# Editing a nanobody against a putative zinc ribbon protein

The surface covered by this nanobody combined loops bearing methionine, proline and phenylalanine with helices offering further hydrophobic side chains. Lysine and arginine added positive charge. The target was a putative zinc ribbon domain-containing protein from Bacteroidota.

Target sequence: MENQSKICQSCGMPLDKDPNKGGTNADNSKSDKYCSFCFKDGVFFDEGISLKEKIEKNILIAVERMNIPESQARQMAESILPNLERWKQ

Starting nanobody: QLQLQESGPGLVKPSETLSLTCTVSGGSDYYDPYYSSWIRQPPGKGLEWIGHILHNGDTNYNPSLENRVTISVDTSKNQFSLKLSSVTAADTAVYYCAREDISPLPGESLVYRGQGTLVTVSS

Modelled complex:
Amino acid sequence: MENQSKICQSCGMPLDKDPNKGGTNADNSKSDKYCSFCFKDGVFFDEGISLKEKIEKNILIAVERMNIPESQARQMAESILPNLERWKQ
Amino acid sequence: QLQLQESGPGLVKPSETLSLTCTVSGGSDYYDPYYSSWIRQPPGKGLEWIGHILHNGDTNYNPSLENRVTISVDTSKNQFSLKLSSVTAADTAVYYCAREDISPLPGESLVYRGQGTLVTVSS
Repeated sequence: MENQSKICQSCGMPLDKDPNKGGTNADNSKSDKYCSFCFKDGVFFDEGISLKEKIEKNILIAVERMNIPESQARQMAESILPNLERWKQ
Repeated sequence: QLQLQESGPGLVKPSETLSLTCTVSGGSDYYDPYYSSWIRQPPGKGLEWIGHILHNGDTNYNPSLENRVTISVDTSKNQFSLKLSSVTAADTAVYYCAREDISPLPGESLVYRGQGTLVTVSS
């Protein structure tokens, strides 16, 4: 696997863009896998959401906020999110 | 697309609390990774970062100001606010609110900034 910029293993955002440099584990240590927007005190803010729901939310944000065409946003989300650690297994 | 508008009194007396609100229009209830910031520019000087707040409520403040600063968010009104207590003439500045939306997919982040509002501290 390429050793590219680390991305959040929940949402796909670049971790170096996270002003908190990672979320927090249950013991208050920094996560090296999940961003602070997704993960705090060892839990995800959106616990219980399905992968399909997460994909659709990421597409909506990309279209609405980043002005990315829907087909491109869908291709990106569907190619990236299923391979992230949170969503495997 | 998002738009940011600062509001609040333009004149504050010394020792009182400066209070500003930033209204974010065009936003949604969707989860996304973003943070909201306050920045100021005193007359004839450079920009000074005041602090930011993440959607989860976590805050980070400029250490030189942290004893006097509170940043808060009201998601029901799509607003976030700055309170700066015990102001002096040194706090006279143009205050800007800003927001950075971080792409949840590989791509560019987007930065939005208000036009700025002058707050004068004067007796």

Numbering runs sequentially along each chain and follows no antibody scheme. All structures and binding outcomes were computed, and none was measured.

Initially, CDR1 lay against target F37 and I61, CDR2 reached target N20 and K40, and CDR3 extended from target M13 to M76. Each mutant was built on the parent sequence, meaning the best design up to that point.

## P33->Y + Y34->S

Binding was evaluated for P33->Y + Y34->S, which was predicted to help greatly. In CDR1, proline had rested on target M13 and F37. Tyrosine reached target C11, F37, C38 and I61 and hydrogen-bonded to K54, suggesting that a large ring with a polar tip suited this patch. Position 34 only grazed target F37 before and after. This mutant alone could not separate the edits, and both were carried forward.

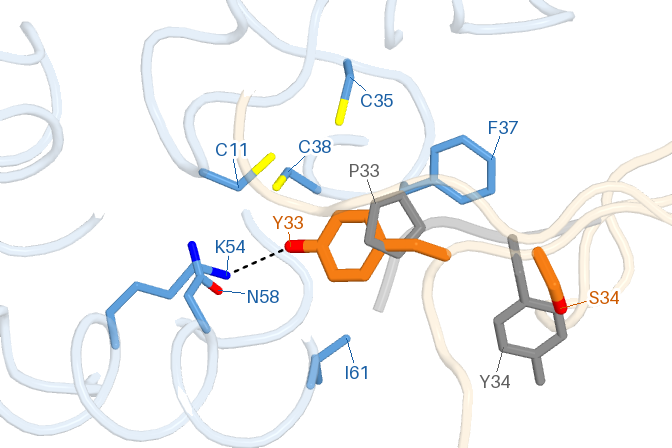
P33->Y + Y34->S near target F37, C38, K54 and I61, with old side chains gray, new ones orange and target residues blue. Dashes in these pictures mark polar contacts in a single prediction; the discussion ignores those that don't recur across predictions.

## L54->Q

In the modelled complex, the L54->Q mutant bound less favorably than the parent sequence. This CDR2 leucine had packed against target S36 and F37. Glutamine still touched F37 and hydrogen-bonded to target N20 and S36, but those bonds perhaps failed to repay the cost of stripping water from an amide. Leucine stayed.

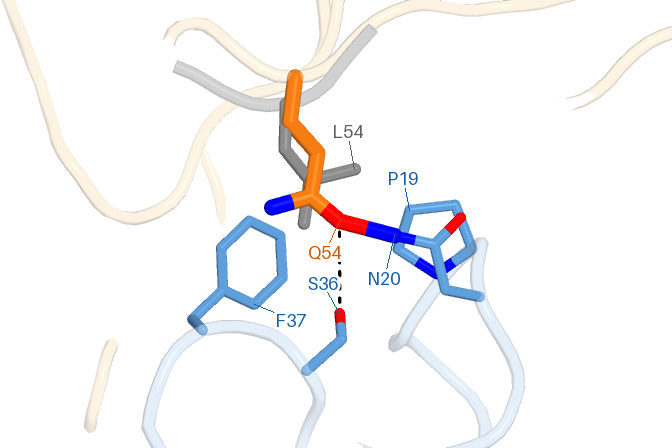
L54->Q beside target N20, S36 and F37.

## P106->L

With P106->L in place, predicted binding was stronger than for the parent sequence. This CDR3 position traded contact with target I80 for M76, while binder P104 gained target C11. A flexible hydrophobic side chain may have fitted the helix better than proline's ring. The edit was kept.

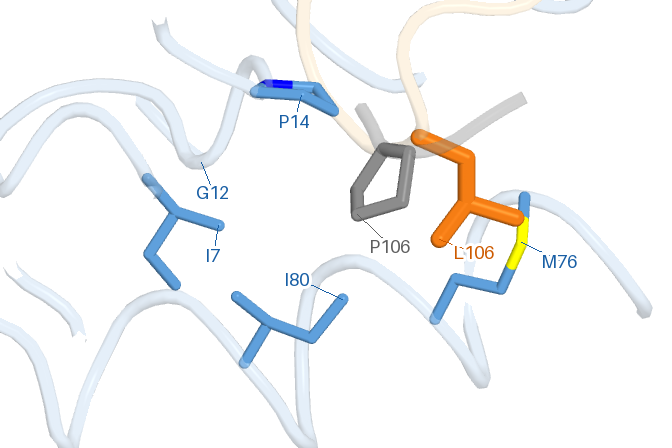
P106->L near target M76 and I80.

## L105->I

The L105->I mutant matched the parent sequence in the predictions. Both CDR3 side chains touched target M76 and A77, with isoleucine exchanging target N58 for L81. Its backbone gained a hydrogen bond to target C11 as binder P104 lost one to target M13, plausibly an even trade. Leucine was retained.

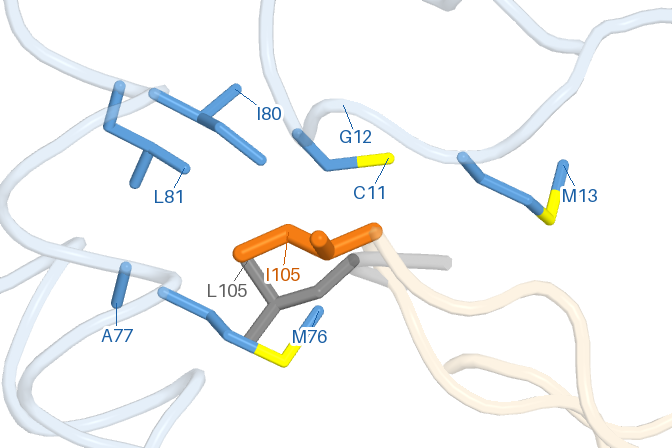
L105->I among target C11, M76, A77 and L81.

## Y35->N + L106->N

Evaluation of Y35->N + L106->N predicted that the pair hurt binding. CDR1 position 35 still met target P19, but position 106 went from packing against target M76 to skimming it and P14. Binder Y33 also lost its hydrogen bond to target K54. Reduced hydrophobic coverage was a likely cause, though neither edit was isolated. Both were dropped.

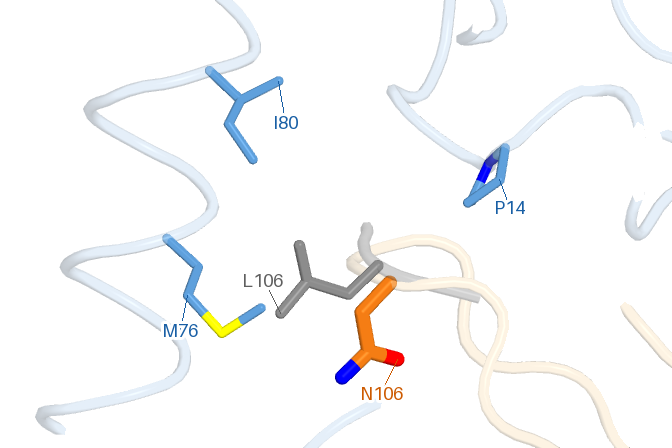
L106->N near target P14, M76 and I80.

## E108->M

In the computed complex, the E108->M mutant bound more favorably than the parent sequence. The CDR3 glutamate had only brushed target M66, and methionine lay loosely by target K17 and M66, so direct contacts explained little. Binder D32, Y33 and S34 gained hydrogen bonds to target R65, suggesting an indirect effect. Methionine was carried forward.

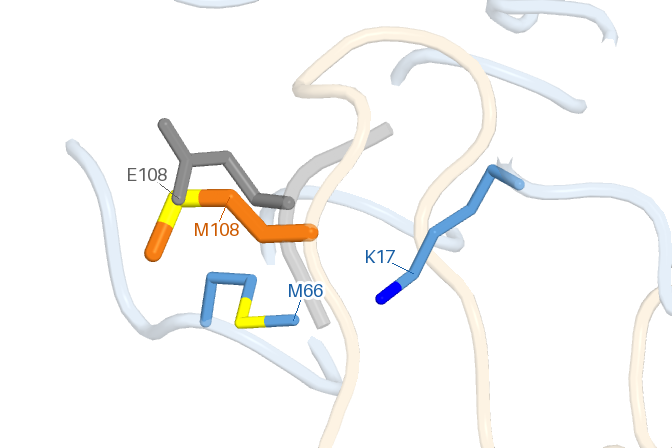
E108->M beside target K17 and M66.

## D58->N

With D58->N in place, expected binding was about the same as for the parent sequence. In CDR2, a salt bridge to target K40 became a hydrogen bond. Asparagine also bonded to the backbone of target S36 and touched F45, possibly compensating for the lost charge. Aspartate remained.

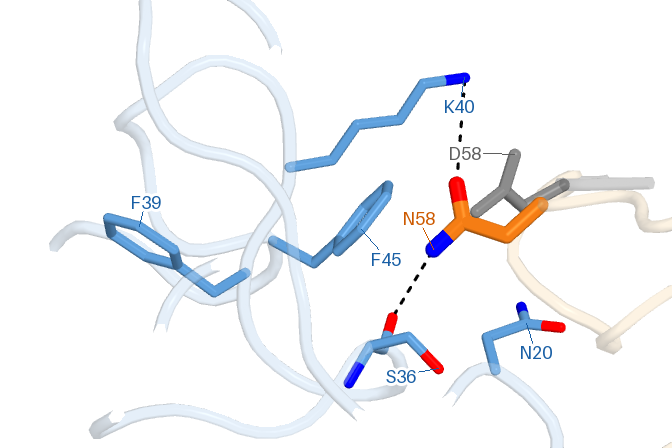
D58->N near target S36, K40 and F45.

## Y31->V + Y35->N

The CDR1 pair Y31->V + Y35->N was predicted to underperform the parent sequence. Position 31 stayed marginal to target R65, while position 35 kept target P19 but lost F37. Both mutants containing Y35->N fared worse, which cast suspicion on losing that ring without isolating it. Neither edit was kept.

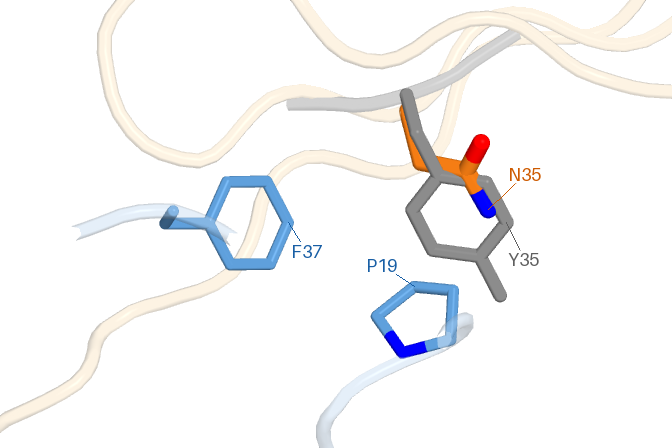
Y35->N beside target P19 and F37.

## Y30->Q

When evaluated, Y30->Q neither helped nor hurt predicted binding. This CDR1 tyrosine had no persistent contact in the parent sequence. Glutamine touched target I61 and made a backbone hydrogen bond to target R65, yet these additions brought no evident benefit. Tyrosine stayed.

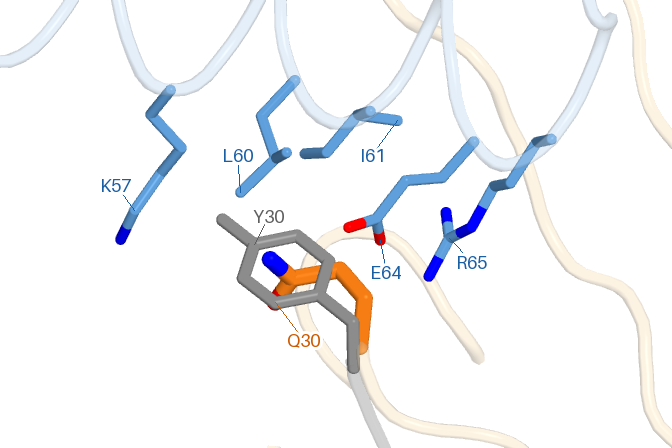
Y30->Q near target I61 and R65.

## L54->D

As modelled, the L54->D mutant bound less favorably than the parent sequence. Aspartate gave up packing against target S36 and F37 for a hydrogen bond to N20. Together with the glutamine result, this suggested that nonpolar contact mattered more here than hydrogen bonding. The edit was discarded.

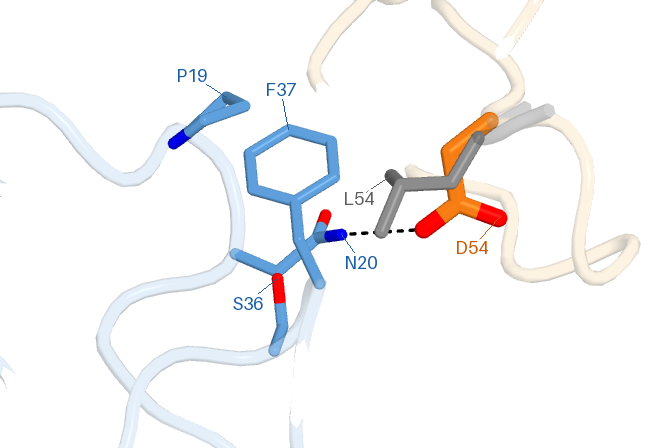
L54->D beside target N20, S36 and F37.

## Y31->F

With Y31->F in place, computed binding was level with the parent sequence. Either ring merely grazed target R65, so the hydroxyl appeared dispensable at this edge of CDR1. The parent sequence was unchanged.

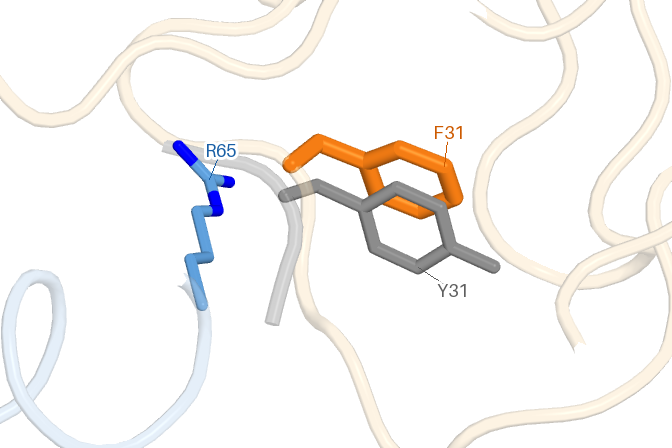
Y31->F next to target R65.

## Y33->M

The Y33->M mutant fell far below the parent sequence in the predictions. Methionine touched target M13 and F37, as the original proline had, losing target C11, C38 and I61 and the hydrogen bonds to K54 and R65. Hydrophobicity alone apparently could not replace tyrosine's shape and hydroxyl. Tyrosine was retained.

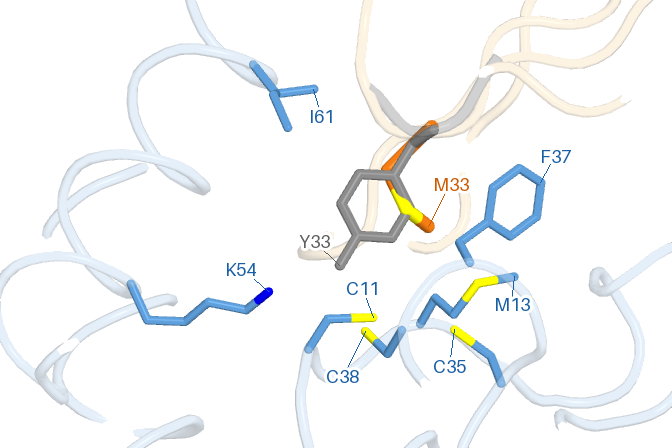
Y33->M among target M13, F37, C38, K54 and I61.

## S34->Y

Binding was evaluated for the reversion S34->Y, which made no clear predicted difference. Serine's hydrogen bond to target R65 gave way to glancing contacts with F37 and R65, while binder D101 gained a salt bridge to that arginine. This pointed to Y33 as the main source of the first mutant's gain. Serine stayed.

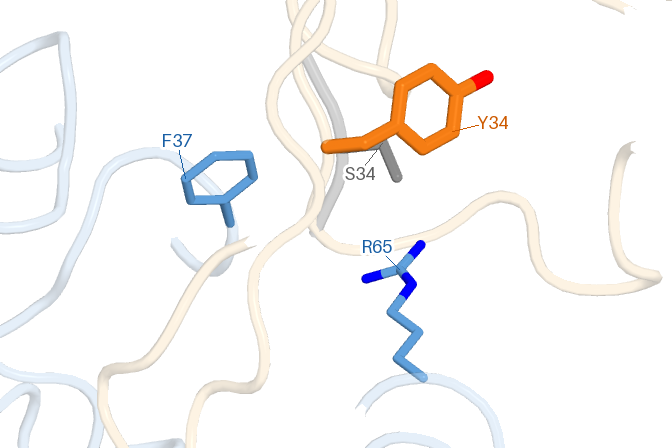
S34->Y near target F37 and R65.

## S34->W + N56->W

In the predicted complex, the S34->W + N56->W mutant bound less favorably than the parent sequence. In CDR2, position 56 added target K40 to its contact with F45, but binder positions 32, 33 and 34 lost their hydrogen bonds to target R65. Either bulky ring might have shifted the loops, and both were dropped.

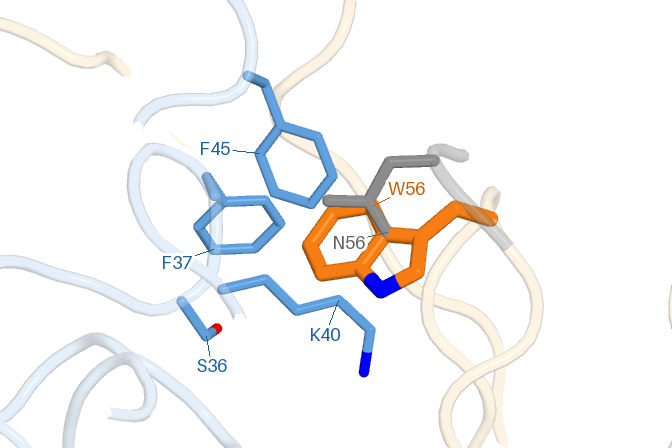
N56->W beside target K40 and F45.

## S109->T

With S109->T in place, modelled binding was weaker than for the parent sequence. The CDR3 serine had hydrogen-bonded to target K17, which threonine scarcely reached. The added methyl group may have turned the hydroxyl away. Serine was retained.

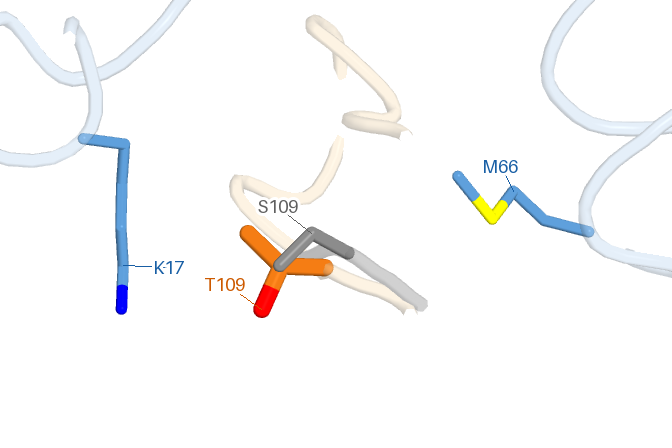
S109->T near target K17 and M66.

## S34->I

The S34->I mutant was predicted to match the parent sequence. Isoleucine packed against target R65 where serine had hydrogen-bonded, again suggesting a tolerant position. The edit was not adopted.

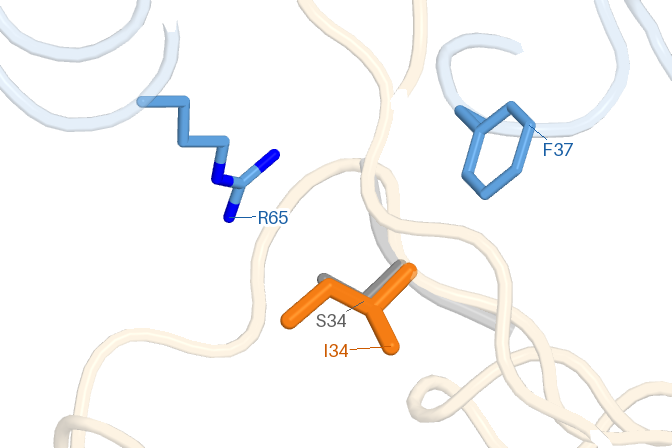
S34->I beside target F37 and R65.

## D32->I

On evaluation, D32->I hurt predicted binding. This CDR1 position lost its backbone hydrogen bond to target R65 and met target F45 instead. Binder Y33 and S34 also lost their bonds to R65, so isoleucine may have drawn the loop into a less suitable arrangement. Aspartate stayed.

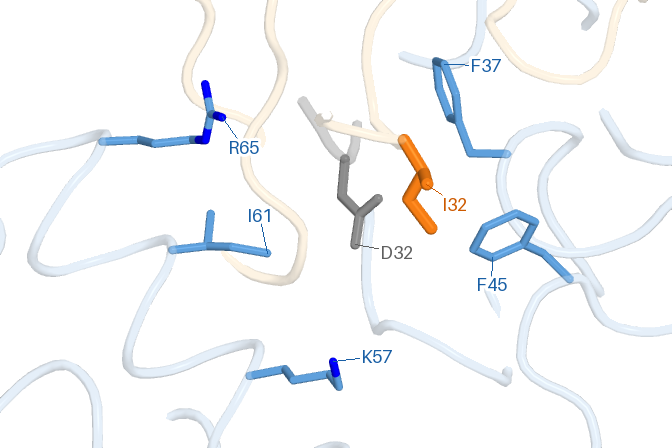
D32->I with target F45, I61 and R65.

## What this target wants from a binder

The best design carried P33->Y + Y34->S + P106->L + E108->M and was predicted to bind far better than the starting nanobody, with a confidently modelled interface.

Final nanobody: QLQLQESGPGLVKPSETLSLTCTVSGGSDYYDYSYSSWIRQPPGKGLEWIGHILHNGDTNYNPSLENRVTISVDTSKNQFSLKLSSVTAADTAVYYCAREDISPLLGMSLVYRGQGTLVTVSS

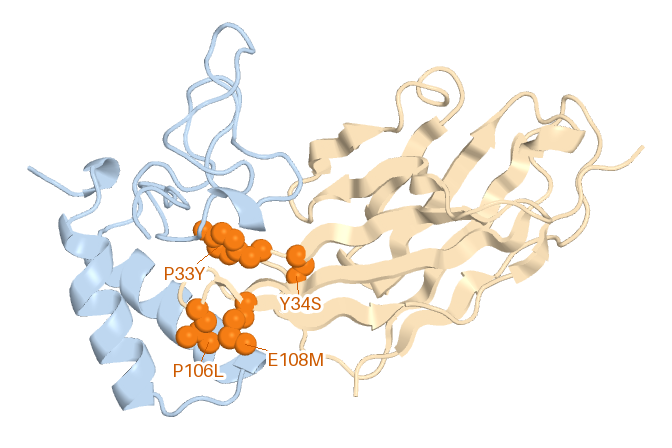
The whole final complex, with the target pale blue, the binder pale orange and side chains that differ from the start as orange spheres.

Above all, the predictions favored tyrosine at binder position 33, spanning target C11, F37, C38 and I61 and bonding to K54. They also favored leucine at 54, against target S36 and F37, and at 106, which finally lay among target A62, M66, I68 and M76. Methionine was preferred to glutamate at 108, for unclear reasons.

Around these, the models favored keeping binder D32 near target R65, binder S109 bonded to target K17, and probably binder Y35 over target P19 and F37. Binder positions 30, 31, 34, 58 and 105 tolerated the single edits tried. The predictions argued against methionine at 33, polar side chains at 54, isoleucine at 32, threonine at 109 and paired tryptophans at 34 and 56.